# Substitutions in a minibinder against a Planctomycetota sensor histidine kinase

A tryptophan in an N-terminal loop marked one side of the site on this target, a two-component sensor histidine kinase from Planctomycetota. The site continued across a helix to a strand with accessible backbone groups.

Target sequence: MSHLWIDPNSCESLAILVESVASVLLTQNPAPICLEVDIDSSIKLPANPNQTVDLIRSMVIQAVAEMTDGGELTITAVDAPGGLELEVADTGRAVELRETRIPFAVAAVGARIHWQNCPQGGAAATVVFRPEQGAARIAA

Starting 65-residue binder: SIIEKIKPPLYYLLFVIRQMKREVKKKLAANDDDDDDDAEEYEEIIKELKNLQLFIQKIIQFLNQ

Co-folded model of the target and the binder:
């Protein structure tokens, strides 16, 4: 937490928090991984700041572990009718070759997660938040 | 330390570069002319910004040592 370039307790934007957490994690890994973040700036944190940081960290660490020689990490989010969806896509191994375990951070916020292969190679993990958790209600 | 003072600006620079890439991608998507030389220039700018991201990441990785 103290190594983040943004104070997560003062951050309301999911896009900015993802940028801070993921960017730092990628510099702690020697593999050359290019980060892409495509999240609308109006999307708020889906949980309290600490839970959101833990979730982002867990998802990024799992994806980075699949790209030992480098690659691309793409993080997107969309406010869907079924709830906020946060996707972390990598250019690593196919899902069938991975140990896909539900991170505690995902379970802790009551969200669901699923994995799928990307058409051009690699895989994506998608976290689906429940609709009442799609807002930053816990900031109060 | 001086190292801890220069890392936050480098992370902010990475953030700015990603925002610039996103803006260029929006311009590329709005350009619906297949024969437009501007589209090829936008694609090259995106590639150069990706390379710059990796270079700055290497600098930070070196500072972490």
């Amino acid at each position: 937490m103290s190594h983040l370039w943004i104070d997560p307790n003062s951050c309301e934007s999911l896009a900015i928090l993802v940028e801070s957490v993921a960017s730092v994690l990628l510099t702690q890994n020697p593999a050359p991984i290019c980060l892409e973040v495509d999240i609308d700036s109006s999307i708020k944190l889906p949980a309290n700041p600490n839970q959101t940081v833990d979730l982002i960290r867990s998802m990024v660490i799992q994806a980075v572990a699949e790209m030992t020689d480098g690659g691309e990490l793409t993080i997107t989010a969309v406010d869907a009718p079924g709830g906020l969806e946060l996707e972390v896509a990598d250019t690593g191994r196919a899902v069938e070759l991975r140990e896909t375990r539900i991170p505690f951070a995902v379970a802790a916020v009551g969200a669901r997660i699923h994995w799928q292969n990307c058409p051009q190679g690699g895989a994506a993990a998608t976290v689906v938040f429940r609709p009442e958790q799609g807002a930053a209600r816990i900031a109060a | 330390s001086i190292i801890e003072k220069i890392k936050p600006p480098l992370y902010y620079l990475l953030f700015v570069i990603r925002q610039m890439k996103r803006e260029v991608k929006k311009k590329l998507a709005a350009n619906d002319d297949d024969d437009d030389d501007d589209a090829e220039e936008y694609e090259e700018i995106i590639k150069e910004l990706k390379n710059l991201q990796l270079f700055i990441q290497k600098i930070i990785q070196f500072l972490n040592q």

All structures and changes in binding described here were computed from modelled interfaces, not measured.

The binder's first helix lay against target Trp5, Glu19 and Ser23, while its second followed target Leu26 through Leu35. Each variant made substitutions in the binder, starting from the best design so far.

## Leu14 to Tyr, Gln57 to Trp

Changing Leu14 to Tyr and Gln57 to Trp was predicted to impair binding severely. Leu14, in the first helix, had only grazed target Ser23, while Gln57, in the second, had hydrogen-bonded to the backbone of target Ile33. The variant could not be placed reliably, so crowding by the rings was only a possible cause.

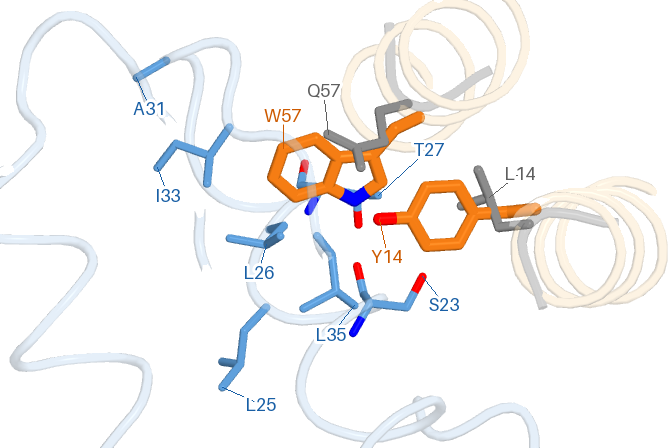
Leu14 to Tyr and Gln57 to Trp on the earlier pose near target Ser23 and Ile33, with old side chains gray, new ones orange and target residues blue. Each close-up shows one of several predicted models, with close polar atoms joined by dashes; the text follows the consensus of the predictions, so the two can differ.

## Leu54 to Val, Gln57 to Ser

The calculation strongly disfavored Leu54 to Val with Gln57 to Ser. From the second helix, Leu54 had covered target Pro32, Ile33 and Cys34. No dependable pose emerged, but both replacements may have been too short to reach the strand.

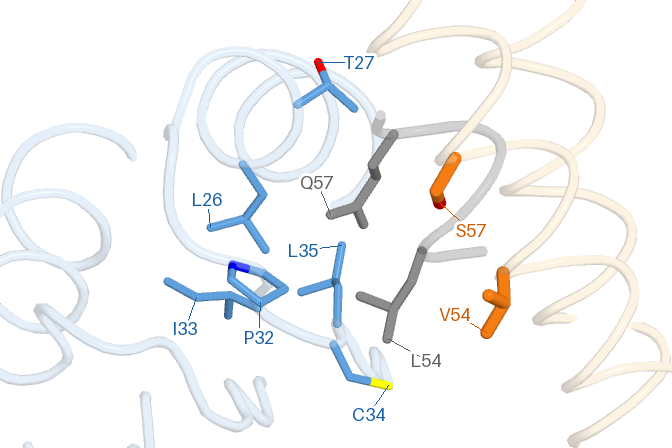
Leu54 to Val and Gln57 to Ser beside target Pro32, Ile33 and Cys34.

## Tyr11 to Phe, Phe15 to Ala

With Tyr11 to Phe and Phe15 to Ala, the variant was predicted to bind better, and both first-helix substitutions were carried forward. Phe11 kept the tyrosine's packing against target Trp5, Ser23, Val24 and Thr27, losing the hydrogen bond to Thr27. Phe15 had rested on target Trp5, Ile16 and Glu19, whereas alanine hardly reached Glu19. These lost contacts did not explain the gain.

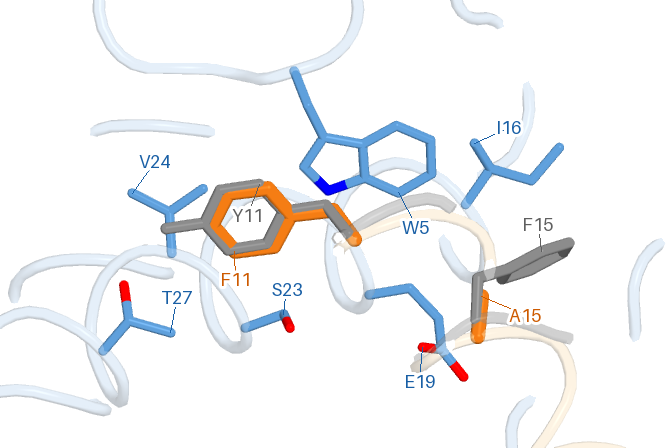
Tyr11 to Phe and Phe15 to Ala near target Trp5, Glu19 and Thr27.

## Asn31 to Asp, Leu54 to Val

Asn31 to Asp with Leu54 to Val was far inferior by the score. Binder position 31, in a loop, made no lasting target contact in either form. Val54 retained target Pro32 but lost Ile33 and Cys34, making the shortened side chain the likelier cause.

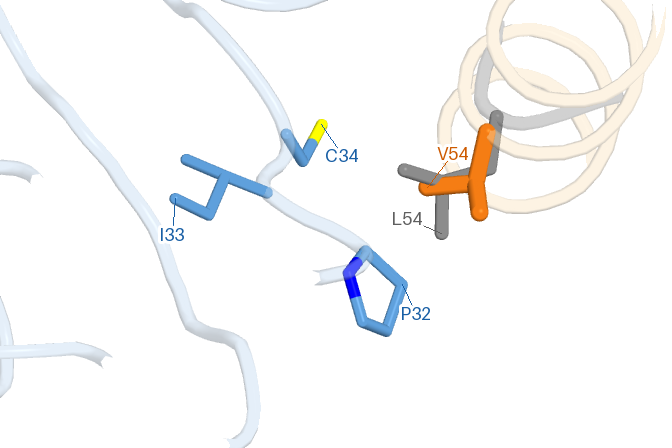
Leu54 to Val beside target Pro32, Ile33 and Cys34.

## Phe11 to Val, Arg22 to Pro

Predicted binding became much worse with Phe11 to Val and Arg22 to Pro. The pair removed the ring beside target Trp5 and an arginine that, in the best design so far, formed a salt bridge with target Glu19 and a hydrogen bond to the Val37 backbone. Proline may also have distorted the first helix, though the modelled complex was too uncertain to tell.

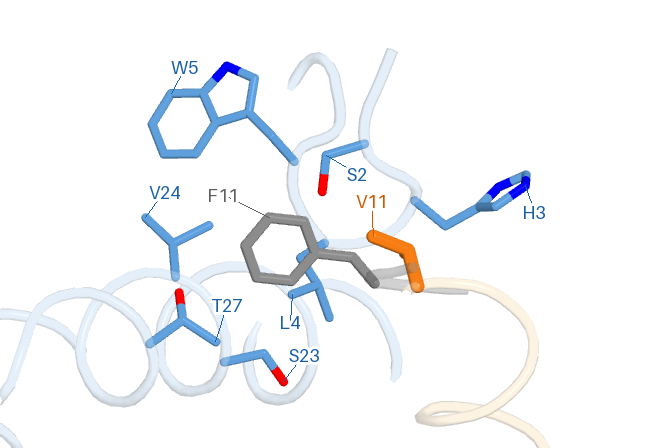
Phe11 to Val among target Trp5, Ser23, Val24 and Thr27.

## Arg18 to Leu, Leu54 to Trp

Arg18 to Leu and Leu54 to Trp were together heavily disfavored by the calculation. In the first helix, Leu18 still lay against target Glu19 and Leu35, but lacked arginine's salt bridge to Glu19 and hydrogen bond to Ser23. Trp54, like valine before it, kept only target Pro32, suggesting that shape mattered more than bulk there.

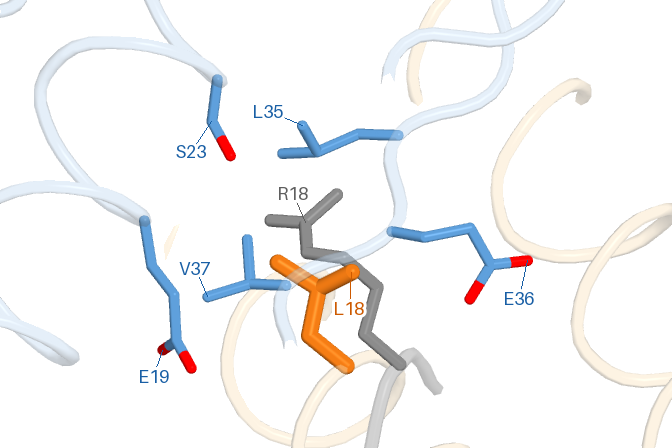
Arg18 to Leu near target Glu19, Ser23 and Leu35.

## Lys25 to Ser, Lys50 to Ile

The variant carrying Lys25 to Ser and Lys50 to Ile was predicted to bind worse. Each helix gave up a salt bridge, from Lys25 to target Glu36 and from Lys50 to target Glu72. Serine found no stable partner, and isoleucine preserved the packing against target Cys34, so lost charge pairing was a plausible cause.

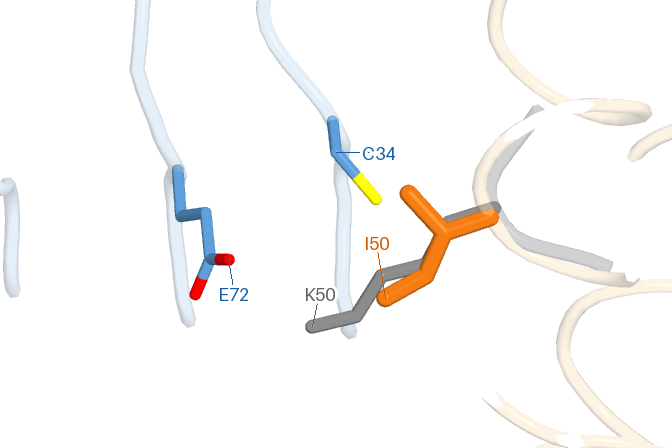
Lys50 to Ile beside target Cys34 and Glu72.

## Leu14 to Val, Arg22 to Leu

By the score, Leu14 to Val with Arg22 to Leu was greatly inferior. Its placement was unreliable, but leucine could not have reproduced arginine's polar bonds to target Glu19 and Val37. Valine, which suits helices less well than leucine, may have added a cost near target Ser23.

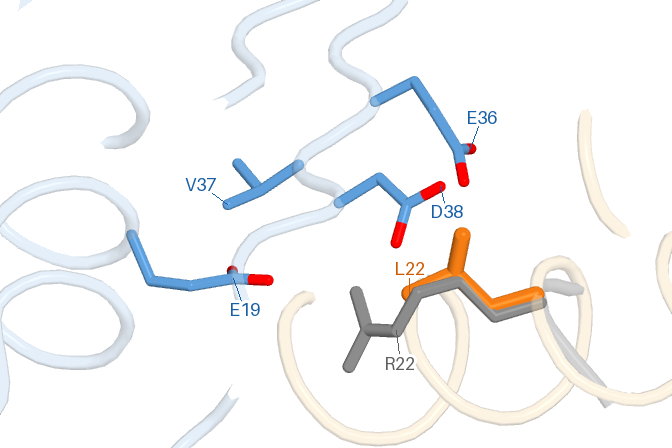
Arg22 to Leu laid onto the earlier pose near target Glu19 and Val37.

## Lys50 to His, Asn64 to His

Lys50 to His plus Asn64 to His was predicted to impair binding greatly. His50 touched target Cys34 and Glu72 without the salt bridge, consistent with histidine being mostly neutral. At the end of the second helix, His64 lost asparagine's hydrogen bond to the backbone of target Thr27. The binder's unchanged Gln61 also lost its bond to target Leu26.

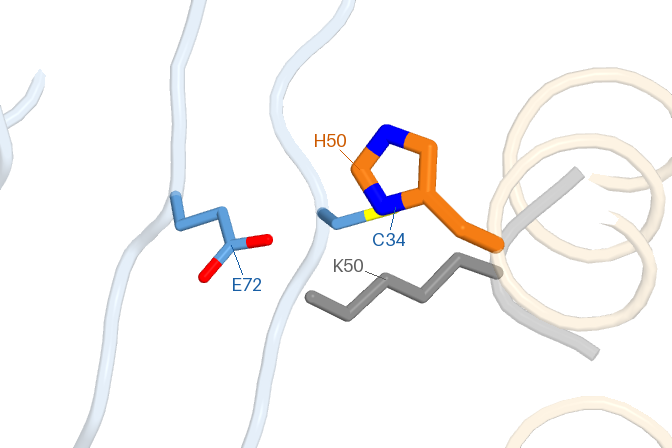
Lys50 to His beside target Cys34 and Glu72.

## Ala15 to Lys, Gln53 to Arg

Much worse binding was predicted for Ala15 to Lys with Gln53 to Arg. Ala15 had skimmed target Glu19, and Gln53, in the second helix, had hydrogen-bonded to the backbone of target Leu35. Positive charge might have seemed suited to this acidic site, but no trustworthy pose was available to explain the result.

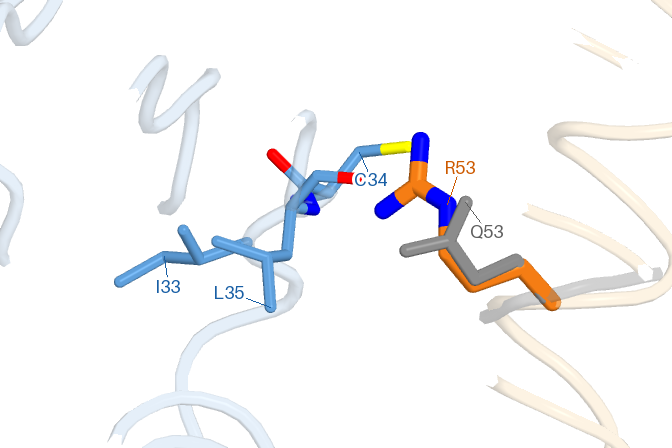
Gln53 to Arg laid onto the earlier pose along target Ile33, Cys34 and Leu35.

## Leu14 to Phe, Ala15 to Arg

Combining Leu14 to Phe with Ala15 to Arg was strongly disfavored by the calculation. The old residues had only brushed target Ser23 and Glu19, respectively. Light contact need not mean spare room, and the larger pair may have crowded the target helix, although their placement remained unresolved.

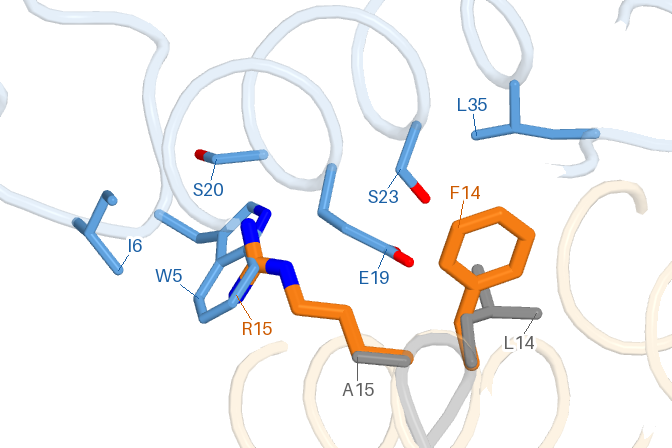
Leu14 to Phe and Ala15 to Arg on the earlier pose near target Trp5, Glu19 and Ser23.

## Phe11 to Ala, Gln61 to Tyr

Phe11 to Ala and Gln61 to Tyr gave a variant predicted to bind far worse. Ala11 kept target Trp5 but lost the target helix. Tyr61 spread over target Thr27 through Pro30, giving up glutamine's hydrogen bonds to the Leu26 and Asn29 backbone. The added packing apparently could not offset these losses.

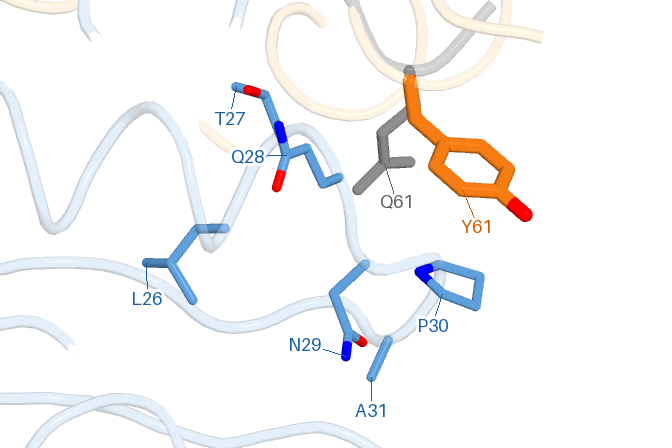
Gln61 to Tyr beside target Leu26 through Ala31.

## Ala39 to Asp, Ile60 to Leu

Ala39 to Asp with Ile60 to Leu left predicted binding essentially unchanged, and neither was kept. Both lay in the second helix, where position 39 had no persistent target contact and Leu60 met target Thr27 as isoleucine had. Binder Asn64 gained a hydrogen bond to that threonine without evident benefit.

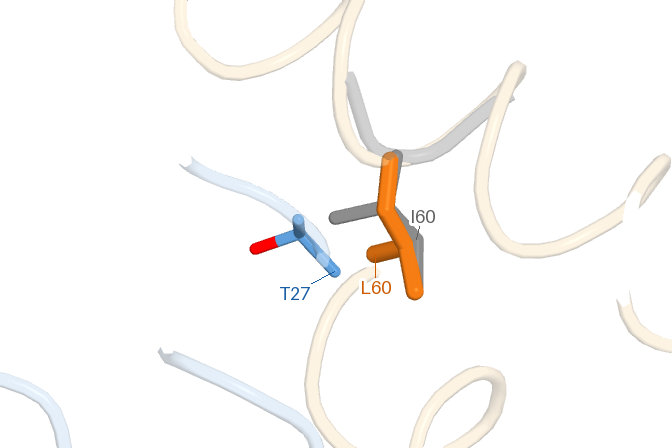
Ile60 to Leu beside target Thr27.

## Arg18 to Trp, Lys25 to Asn

The pairing of Arg18 to Trp and Lys25 to Asn was far inferior by the score. Trp18 covered target Glu19, Ser23 and Leu35 without arginine's polar bonds, and Asn25 scarcely reached target Glu36. Losing both salt bridges could have been responsible, as could the bulk of the indole.

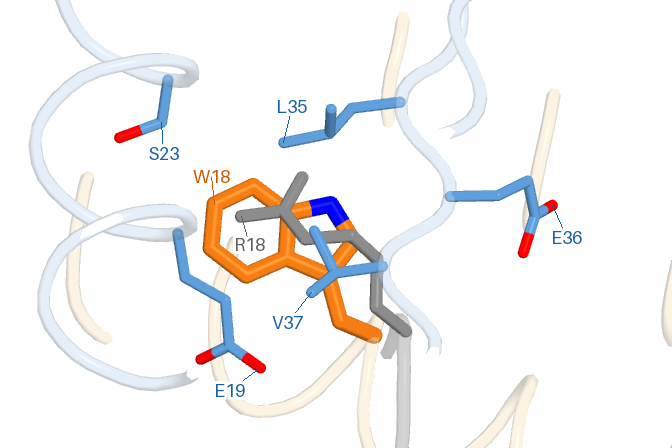
Arg18 to Trp near target Glu19, Ser23 and Leu35.

## Gln53 to Trp, Gln57 to His

Gln53 to Trp with Gln57 to His was predicted to impair binding sharply. The glutamines had bonded to the target backbone at Leu35 and Ile33. Rigid rings may have been unable to mimic those flexible amides, but the model settled on no clear arrangement.

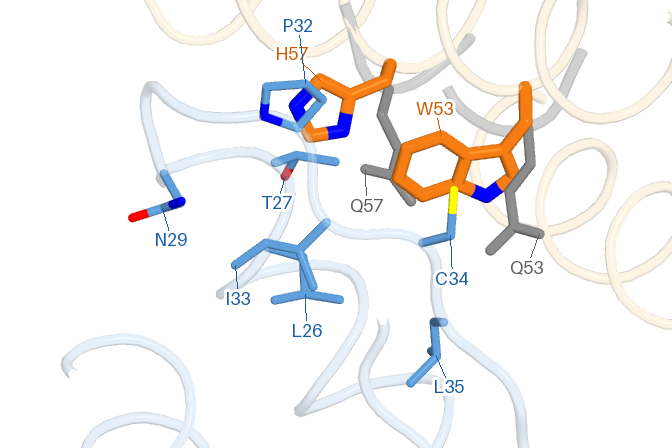
Gln53 to Trp and Gln57 to His along target Pro32 through Leu35.

## Phe11 to Tyr, Ala15 to Ile

The calculation rated Phe11 to Tyr with Ala15 to Ile about level with the best design so far, which was retained. Tyr11 regained its hydrogen bond to target Thr27, Ile15 nestled against target Trp5 and Glu19, and binder Tyr12 also reached that tryptophan. This variant differed from the start only at position 15, suggesting that replacing Phe15 had mattered more to the earlier gain than removing the hydroxyl.

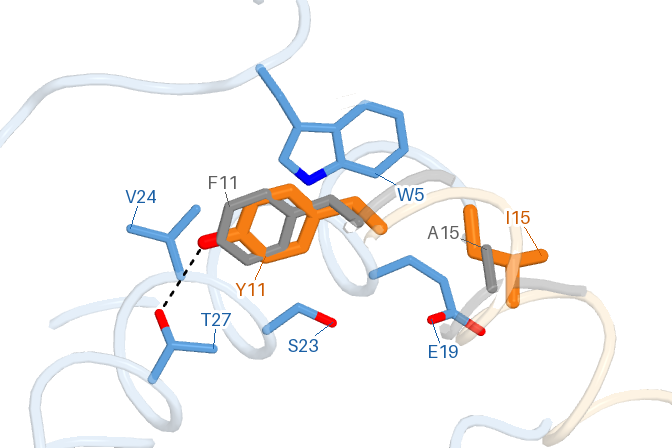
Phe11 to Tyr and Ala15 to Ile near target Trp5, Glu19 and Thr27.

## Leu14 to Val, Gln61 to His

With Leu14 to Val and Gln61 to His, the design was predicted to bind much worse. Gln61 had touched target Thr27 and bonded to the backbone at Leu26 and Asn29. The new contacts could not be established, and since every variant altering Leu14 had lacked a reliable pose, histidine could not be singled out.

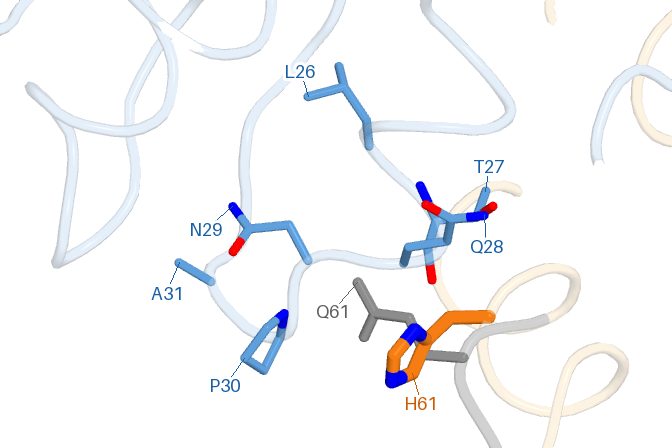
Gln61 to His beside target Leu26, Thr27 and Asn29.

## Arg18 to Tyr, Gln53 to Glu

Arg18 to Tyr with Gln53 to Glu was predicted to improve binding, and both were kept. Tyr18 lay across target Glu19, Ser23 and Leu35 without arginine's polar bonds. Glu53 preserved the backbone hydrogen bond to target Leu35 and added packing against Cys34. Elsewhere in the binder, Lys25 gained packing against target Glu36, Lys21 lost its salt bridge to that residue, and Phe11 lost target Ser23. A closer fit along the strand may have outweighed the losses, but neither substitution was tested alone.

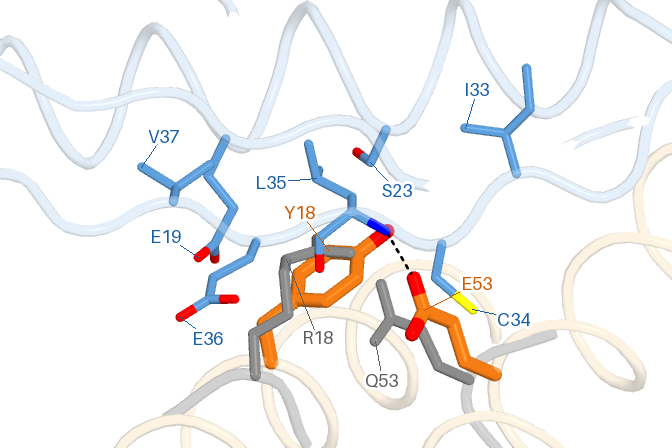
Arg18 to Tyr and Gln53 to Glu near target Glu19, Ser23, Cys34 and Leu35.

## What the predictions favored against this target

The best design overall combined Tyr11 to Phe, Phe15 to Ala, Arg18 to Tyr and Gln53 to Glu, and was predicted to bind far better than the start, with a confidently modelled interface.

Final sequence: SIIEKIKPPLFYLLAVIYQMKREVKKKLAANDDDDDDDAEEYEEIIKELKNLELFIQKIIQFLNQ

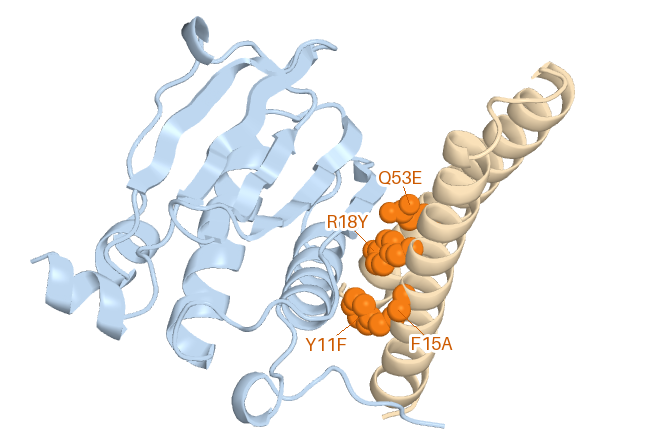
The final complex, with the target pale blue, the binder pale orange and side chains that differ from the start as orange spheres.

Because substitutions came in pairs, preferences at single positions remained inferences. In the binder's first helix, the predictions favored Phe or Tyr at 11 against target Trp5, Val24 and Thr27, leucine at 14, and Ala or Ile at 15. Tyrosine at 18, spanning the target's helix and strand, was favored together with glutamate at 53.

The second helix did best with leucine at 54 over target Pro32 to Cys34, Ile or Leu at 60, and polar side chains at 53, 57, 61 and 64 that could hydrogen-bond to the target backbone. Binder Arg22, Lys25 and Lys50 supplied positive charges for target Glu19, Glu36 and Glu72, respectively.

The predictions disfavored variants that removed the ring at 11, replaced Leu14 or Leu54, put a long basic residue at 15, gave up those three charges, or exchanged the backbone-binding amides for rings.